# Shaping a minibinder against Ten1

The binder covers a patch of Ten1, from *Schizosaccharomyces pombe*, formed by the C-terminal helix and neighboring strands and loops. The patch is rich in arginine, with a methionine and a glutamate along the helix.

Target sequence: MDSAKLIFINQINDCKDGQKLRFLGCVQSYKNGILRLIDGSSSVTCDVTVVLPDVSIQKHEWLNIVGRKRQDGIVDVLLIRSAVGINLPRYRQMVSERQKCD

Starting binder, 93 residues: SKLFEELKKFLKRRFAKLPGNKAEGKQSIQLLHDFLFGFPGIEVSEEESKNDATVKISSKKVISFISDFMKENKVQGFSITKDGVLSQEGIKN

The two are predicted to dock like this:
Amino acid sequence: MDSAKLIFINQINDCKDGQKLRFLGCVQSYKNGILRLIDGSSSVTCDVTVVLPDVSIQKHEWLNIVGRKRQDGIVDVLLIRSAVGINLPRYRQMVSERQKCD
Amino acid sequence: SKLFEELKKFLKRRFAKLPGNKAEGKQSIQLLHDFLFGFPGIEVSEEESKNDATVKISSKKVISFISDFMKENKVQGFSITKDGVLSQEGIKN
């Protein structure tokens, strides 16, 4: 599996089409295999039909996503992991530090 | 390399001080997992429970770097095995 670029949601539009991405987002809605995630004023639409998680995804739940950016800006999800209890300021600082390695 | 420069800064920030409780130690381990996850040539996996987590790191270079950091900085509250399993040690609830 090729490596995923660790980013914030507001950076997705700057990524190349087909780029494998990893990011954190808060569930705004989940319906018919389409997941809407937010982080502050930024949002992304994710297609989870390939992974189709068995358990219900709850609004306001934080999720770690690995997926591929489509041409239209939708992310095709490959992995979903719950991020319950995450310390957001520390996570965001970690992402910023890790991005310096890119 | 750039990875090890940033890993050292990350370790100083999150691992140099004894966590105040197991939940803080868990957060530090999970952040280390997330820092390393997806970097080319490094495989990491995580096991999690309510107040604990462990991370297993595949890269011998990364294991040695973290081990050396922990010795040099007299890190308390964490340990890493030769096999790359990093876990909490001696942290109160």

Every structure and binding outcome here is computed, and none has been measured. Each mutant is compared with its parent, the best design so far, which stays in place until a mutant improves on it. Substituted residues are the binder's, and the partners they touch are Ten1's.

## E6S+F10L+R14N

On the binder's first helix, E6 touches K100 and C101, F10 touches M94, and R14 lies against R90 while hydrogen-bonding to Q93. What happens when all three shrink?

Predicted binding is about the same. The binder shifts and none of the new residues holds a steady contact, but new bonds from its D34 to R81 and Y91 may compensate.

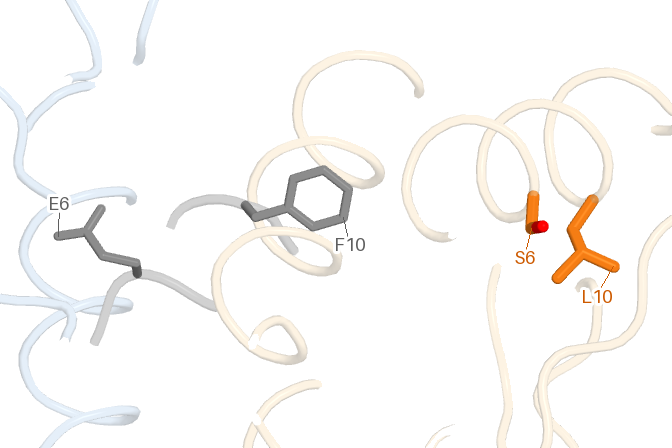
E6S+F10L, with old side chains gray, new ones orange and target residues, wherever drawn, blue. These views use one predicted model apiece and draw its polar contacts as dashes; the text follows the consensus of the predictions, so the two can differ.

## E6S+F10L

What if R14 stays, and only E6, beside K100 and C101, and F10, on M94, change?

Affinity is expected to hold level. L10 loses M94, but S6 hydrogen-bonds to E97 and binder K9 takes over R13's salt bridge to that glutamate, perhaps balancing the loss.

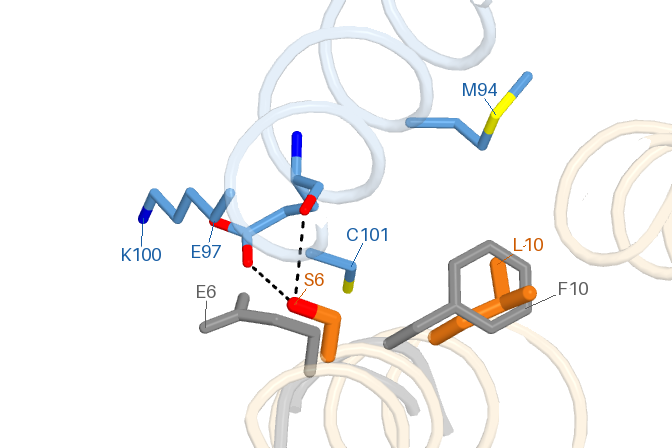
E6S+F10L with target M94, E97, K100 and C101.

## D34L+F37S

D34, on the second helix, forms a salt bridge with R22 and touches M94, while F37, in the following loop, rests on R22. Can leucine and serine do these jobs?

The pair is predicted to weaken binding. L34 touches R22, Y91 and M94, and S37 makes a backbone hydrogen bond to R98. These probably cannot replace the lost charge pairing and backbone bonds at R22.

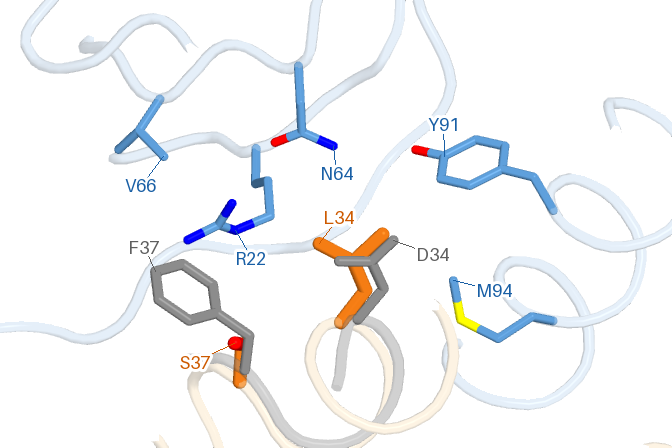
D34L+F37S with target R22, N64, V66, Y91 and M94.

## E6S+E46L

E6 lies against K100 and C101, and E46, on a strand, grazes R81. Does removing both acids matter?

Little change in affinity is predicted. S6 again bonds to E97, and L46 stays at the fringe, apparently too remote to contribute much.

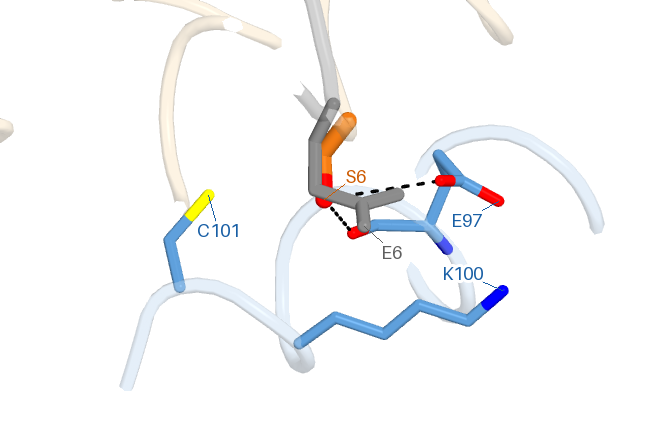
E6S with target E97, K100 and C101.

## E6S+P40K

What if the same E6 substitution comes with lysine in place of P40, a loop residue that brushes target S3?

This mutant is expected to hurt. K40 gains a backbone hydrogen bond to S3, but S6 bonds only to E97's backbone, and binder D34 swaps its R22 salt bridge for R81 and leaves M94. Since E6S was tolerated before, losing proline's rigidity is the likelier cause.

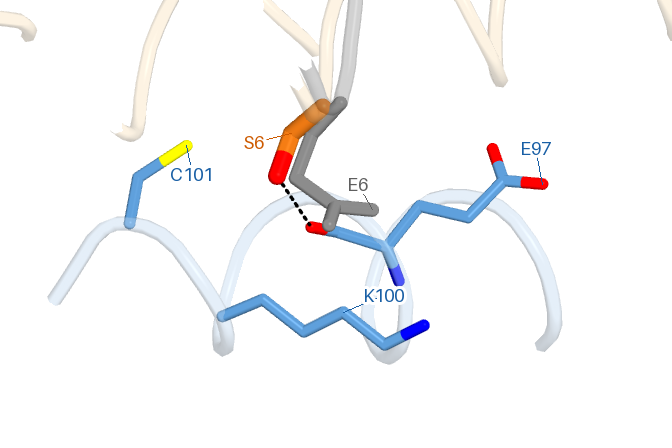
E6S beside target E97, K100 and C101.

## F10A+F35D

F10 and the second helix's F35 both touch M94, and F35 also meets E97 and R98. How do alanine and aspartate fare there?

They are predicted to weaken binding greatly, and no reliable complex emerges. Removing both rings and placing a charge near M94 probably dismantles the hydrophobic center of the interface.

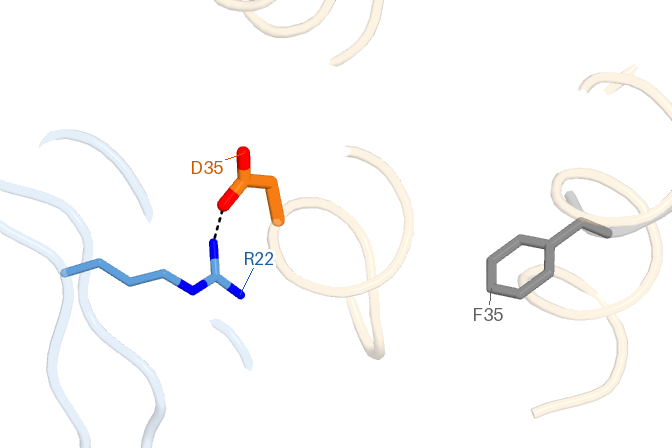
F35D with target R22.

## R13F+S87I

R13, on the first helix, touches Q93 and pairs with E97, while binder S87, on a strand, has no steady partner. What if both turn hydrophobic?

A large drop in affinity is expected. The binder docks differently, with F13 against E97 and C101 and I87 still out of contact. Losing a polar group at position 13 may upset the helix's alignment.

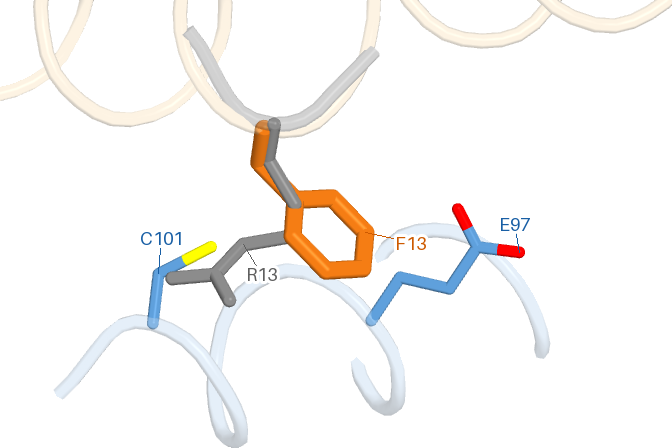
R13F with target E97 and C101.

## R13N+P40L

Can asparagine serve where R13 meets Q93 and E97, with leucine replacing P40 near target S3?

The change is expected to hurt badly, and the binder's placement becomes uncertain. Asparagine cannot keep the salt bridge and the loop may loosen, but these effects cannot be separated.

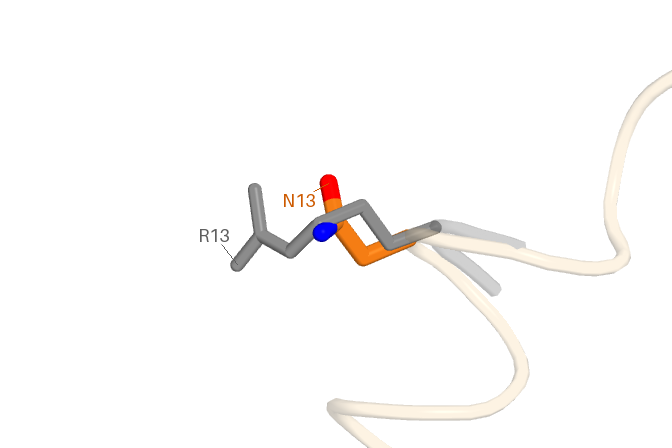
A close-up of R13N.

## R14Y+Q27H+F35W

R14 meets R90 and Q93, Q27 on the second helix skims G85, N87 and R90, and F35 sits among M94, E97 and R98. What do new rings do here?

They are expected to reduce affinity sharply. There is no dependable structure to inspect, though tryptophan may be too bulky for the space F35 fills.

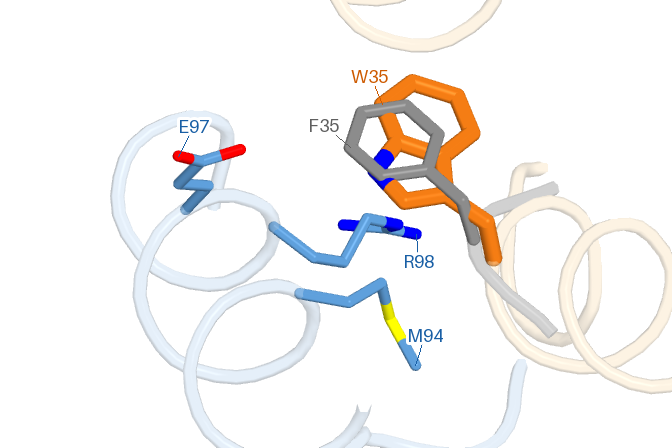
F35W with target M94, E97 and R98.

## E6Y+L31W

E6 borders K100 and C101, and L31, on the second helix, nestles against R90, Y91 and M94. How do large aromatics compare?

Predicted binding is far weaker, with no clear docking arrangement. Crowding at position 31 is plausible, although Y6 may contribute.

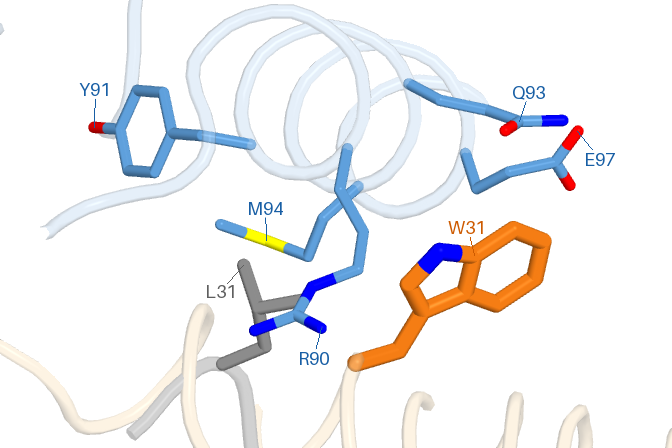
L31W with target R90, Y91, Q93, M94 and E97.

## E6W+F39E

Loop residue F39 leans on R98. What if it becomes an acid while tryptophan replaces E6 beside K100 and C101?

This is predicted to weaken binding severely, leaving no trustworthy complex. Glutamate could in principle pair with R98, but lost ring packing or added bulk at position 6 may outweigh that.

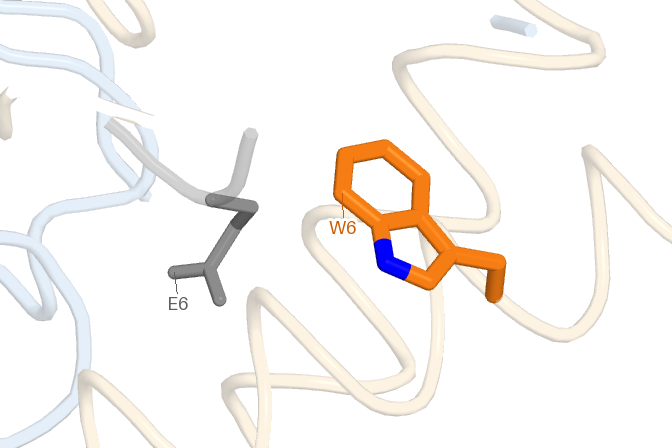
A close-up of E6W.

## R13Y+R14N

R13 pairs with E97, R14 sits close to the similarly charged R90, and both touch Q93. What follows from making both neutral?

The mutant is predicted to strengthen binding and becomes the parent. Y13 lies against R90 and Q93, while N14 and binder S28 hydrogen-bond to R90. Replacing repulsion with polar contacts probably helps, even though binder D34 loses its salt bridge to R22.

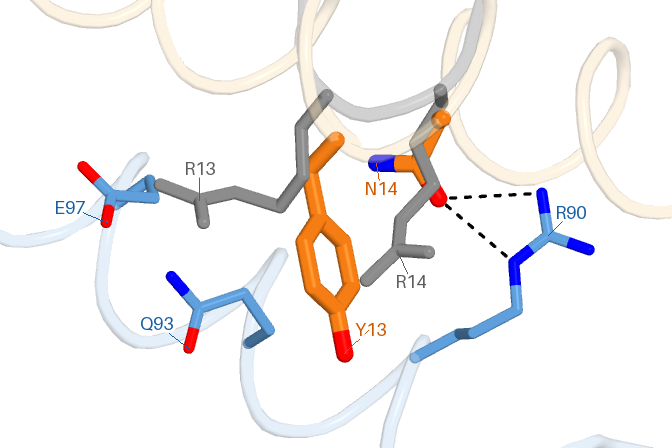
R13Y+R14N with target R90, Q93 and E97.

## L3M+E6S+F10L

In this parent's first helix, L3 grazes C101, E6 touches K100 and C101 near the acidic E97, and F10 rests on M94. What does replacing all three do?

It is expected to hurt greatly, and the binder cannot be placed reliably. E6S+F10L was tolerated earlier, which casts suspicion on L3M, but the parent has also changed.

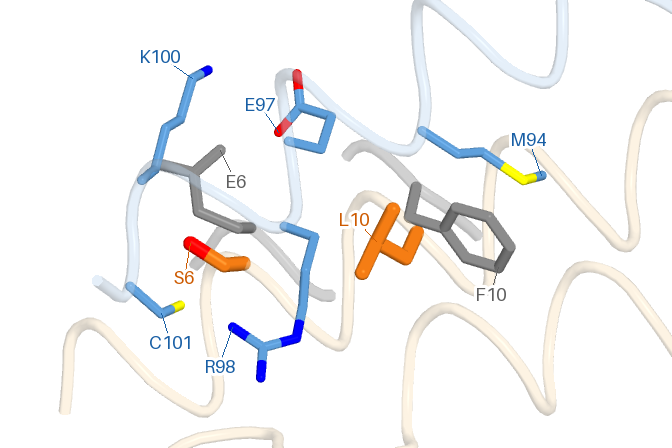
E6S+F10L with target M94, E97, R98, K100 and C101.

## E6R+D34E

E6 holds a negative charge near E97, and D34 touches M94 and makes a backbone bond to R22. What if the first reverses charge and the second lengthens?

The pair is expected to enhance affinity slightly and is carried forward. R6 forms a salt bridge with E97, though it lies near the positive K100. E34 bridges to both R22 and R81, probably through its longer reach. Either substitution could supply the gain.

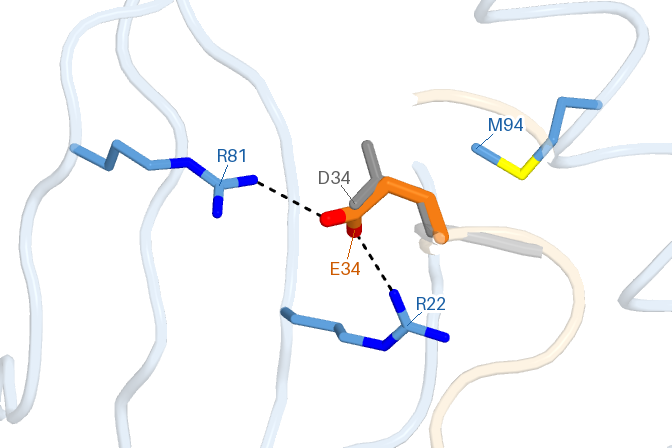
D34E with target R22, R81 and M94.

## K9H+F37E

K9, on the first helix, touches E97, while F37 rests on R22 and makes backbone bonds to R22 and R98. Do these side chains matter?

Predicted affinity hardly moves. H9 only skims Q93 and E97, and E37 loses the packing but keeps the backbone bonds, which suggests that the ring at 37 is dispensable.

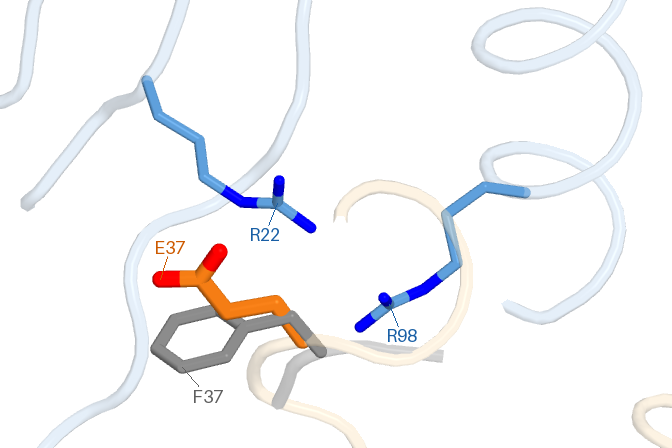
F37E with target R22 and R98.

## R6S+F10L+V55L

R6 pairs with E97 close to K100, F10 touches M94, and V55, on a strand, has no lasting target contact. How do a serine and two leucines compare?

They are predicted to strengthen binding slightly, giving a new parent. S6 hydrogen-bonds to E97's side chain and backbone, and L10 now keeps hold of M94. Removing R6's repulsion with K100 may help, although binder K9 now approaches that lysine. The contacts reveal no role for L55.

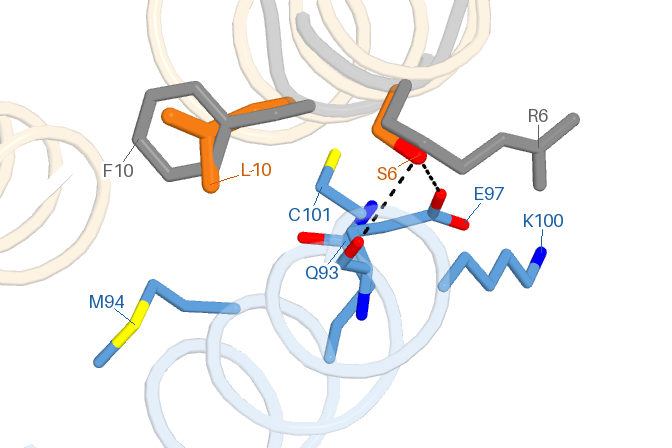
R6S+F10L with target Q93, M94, E97, K100 and C101.

## L10G+L31E

L10 and L31 both contact M94, and L31 also touches R90 and Y91. Can glycine and glutamate stand in?

They are expected to reduce affinity steeply, and no convincing complex forms. Glycine tends to destabilize helices, and glutamate probably suits the nonpolar M94 poorly despite the nearby R90.

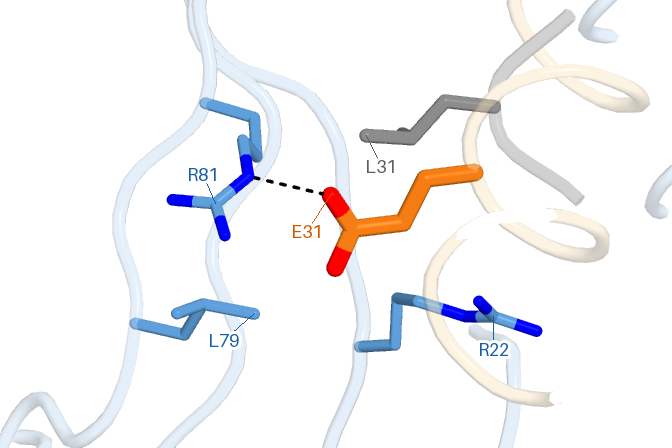
L31E with target R22, L79 and R81.

## Y13R+F39L

Y13 lies against R90 and Q93, and F39 against R98 and C101. What if arginine returns at 13 and leucine takes 39?

Binding is predicted to stay much the same. R13 keeps both partners and hydrogen-bonds to Q93, while L39 retains R98. The earlier gain from R13Y+R14N may therefore owe more to position 14, though no mutant isolates it.

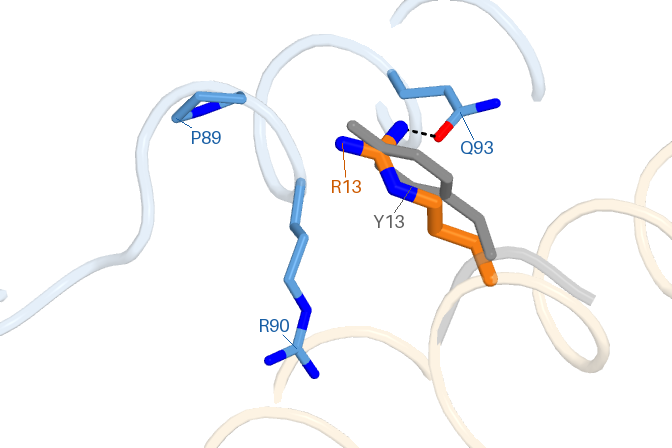
Y13R with target P89, R90 and Q93.

## Q27I+L31I+L36W

On the second helix, Q27 now hydrogen-bonds to the backbone of G85 and N87, L31 contacts R90, Y91 and M94, and L36 brushes R98. What does a more hydrophobic helix do?

It is expected to hurt substantially, and the docking becomes uncertain. Isoleucine cannot make Q27's side-chain bonds, and branching at 31 or bulk at 36 may also spoil the fit.

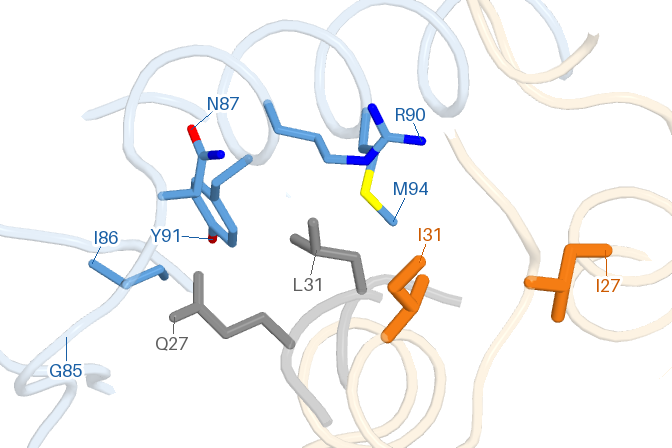
Q27I+L31I with target G85, I86, N87, R90, Y91 and M94.

## What Ten1 wants from a binder

The best design is the R6S+F10L+V55L mutant. It differs from the start by E6S+F10L+R13Y+R14N+D34E+V55L and is predicted to bind far better.

Final sequence: SKLFESLKKLLKYNFAKLPGNKAEGKQSIQLLHEFLFGFPGIEVSEEESKNDATLKISSKKVISFISDFMKENKVQGFSITKDGVLSQEGIKN

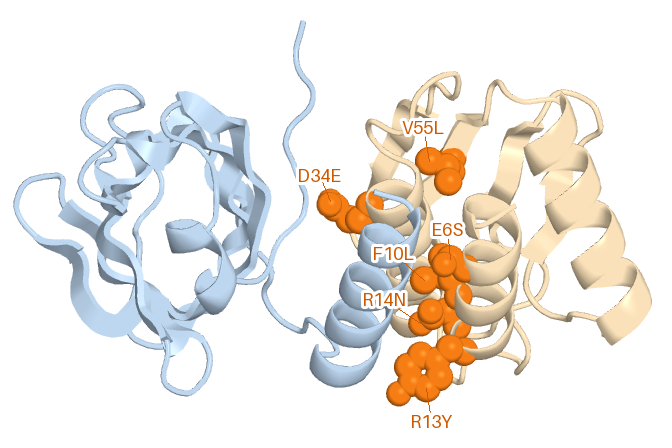
The final complex, with Ten1 pale blue, the binder pale orange and side chains that differ from the start as orange spheres.

The predictions favor a hydrophobic center around target M94, built from binder L31, F35 and leucine or phenylalanine at 10. Around it, they favor polar partners: glutamate at 34 for R22 and R81, serine at 6 for E97, glutamine at 27 for the target's loop backbone, and a neutral asparagine at 14, in place of an arginine that crowds R90. Position 13 accepts tyrosine or arginine, position 39 accepts phenylalanine or leucine against R98, and position 37 seems to work mainly through backbone bonds.

The predictions disfavor mutants that put acids or tryptophan at 31 or 35, remove the acid at 34, place large aromatics at 6, or replace P40. Each of these substitutions came with others, so the warnings apply most firmly to the combinations tried.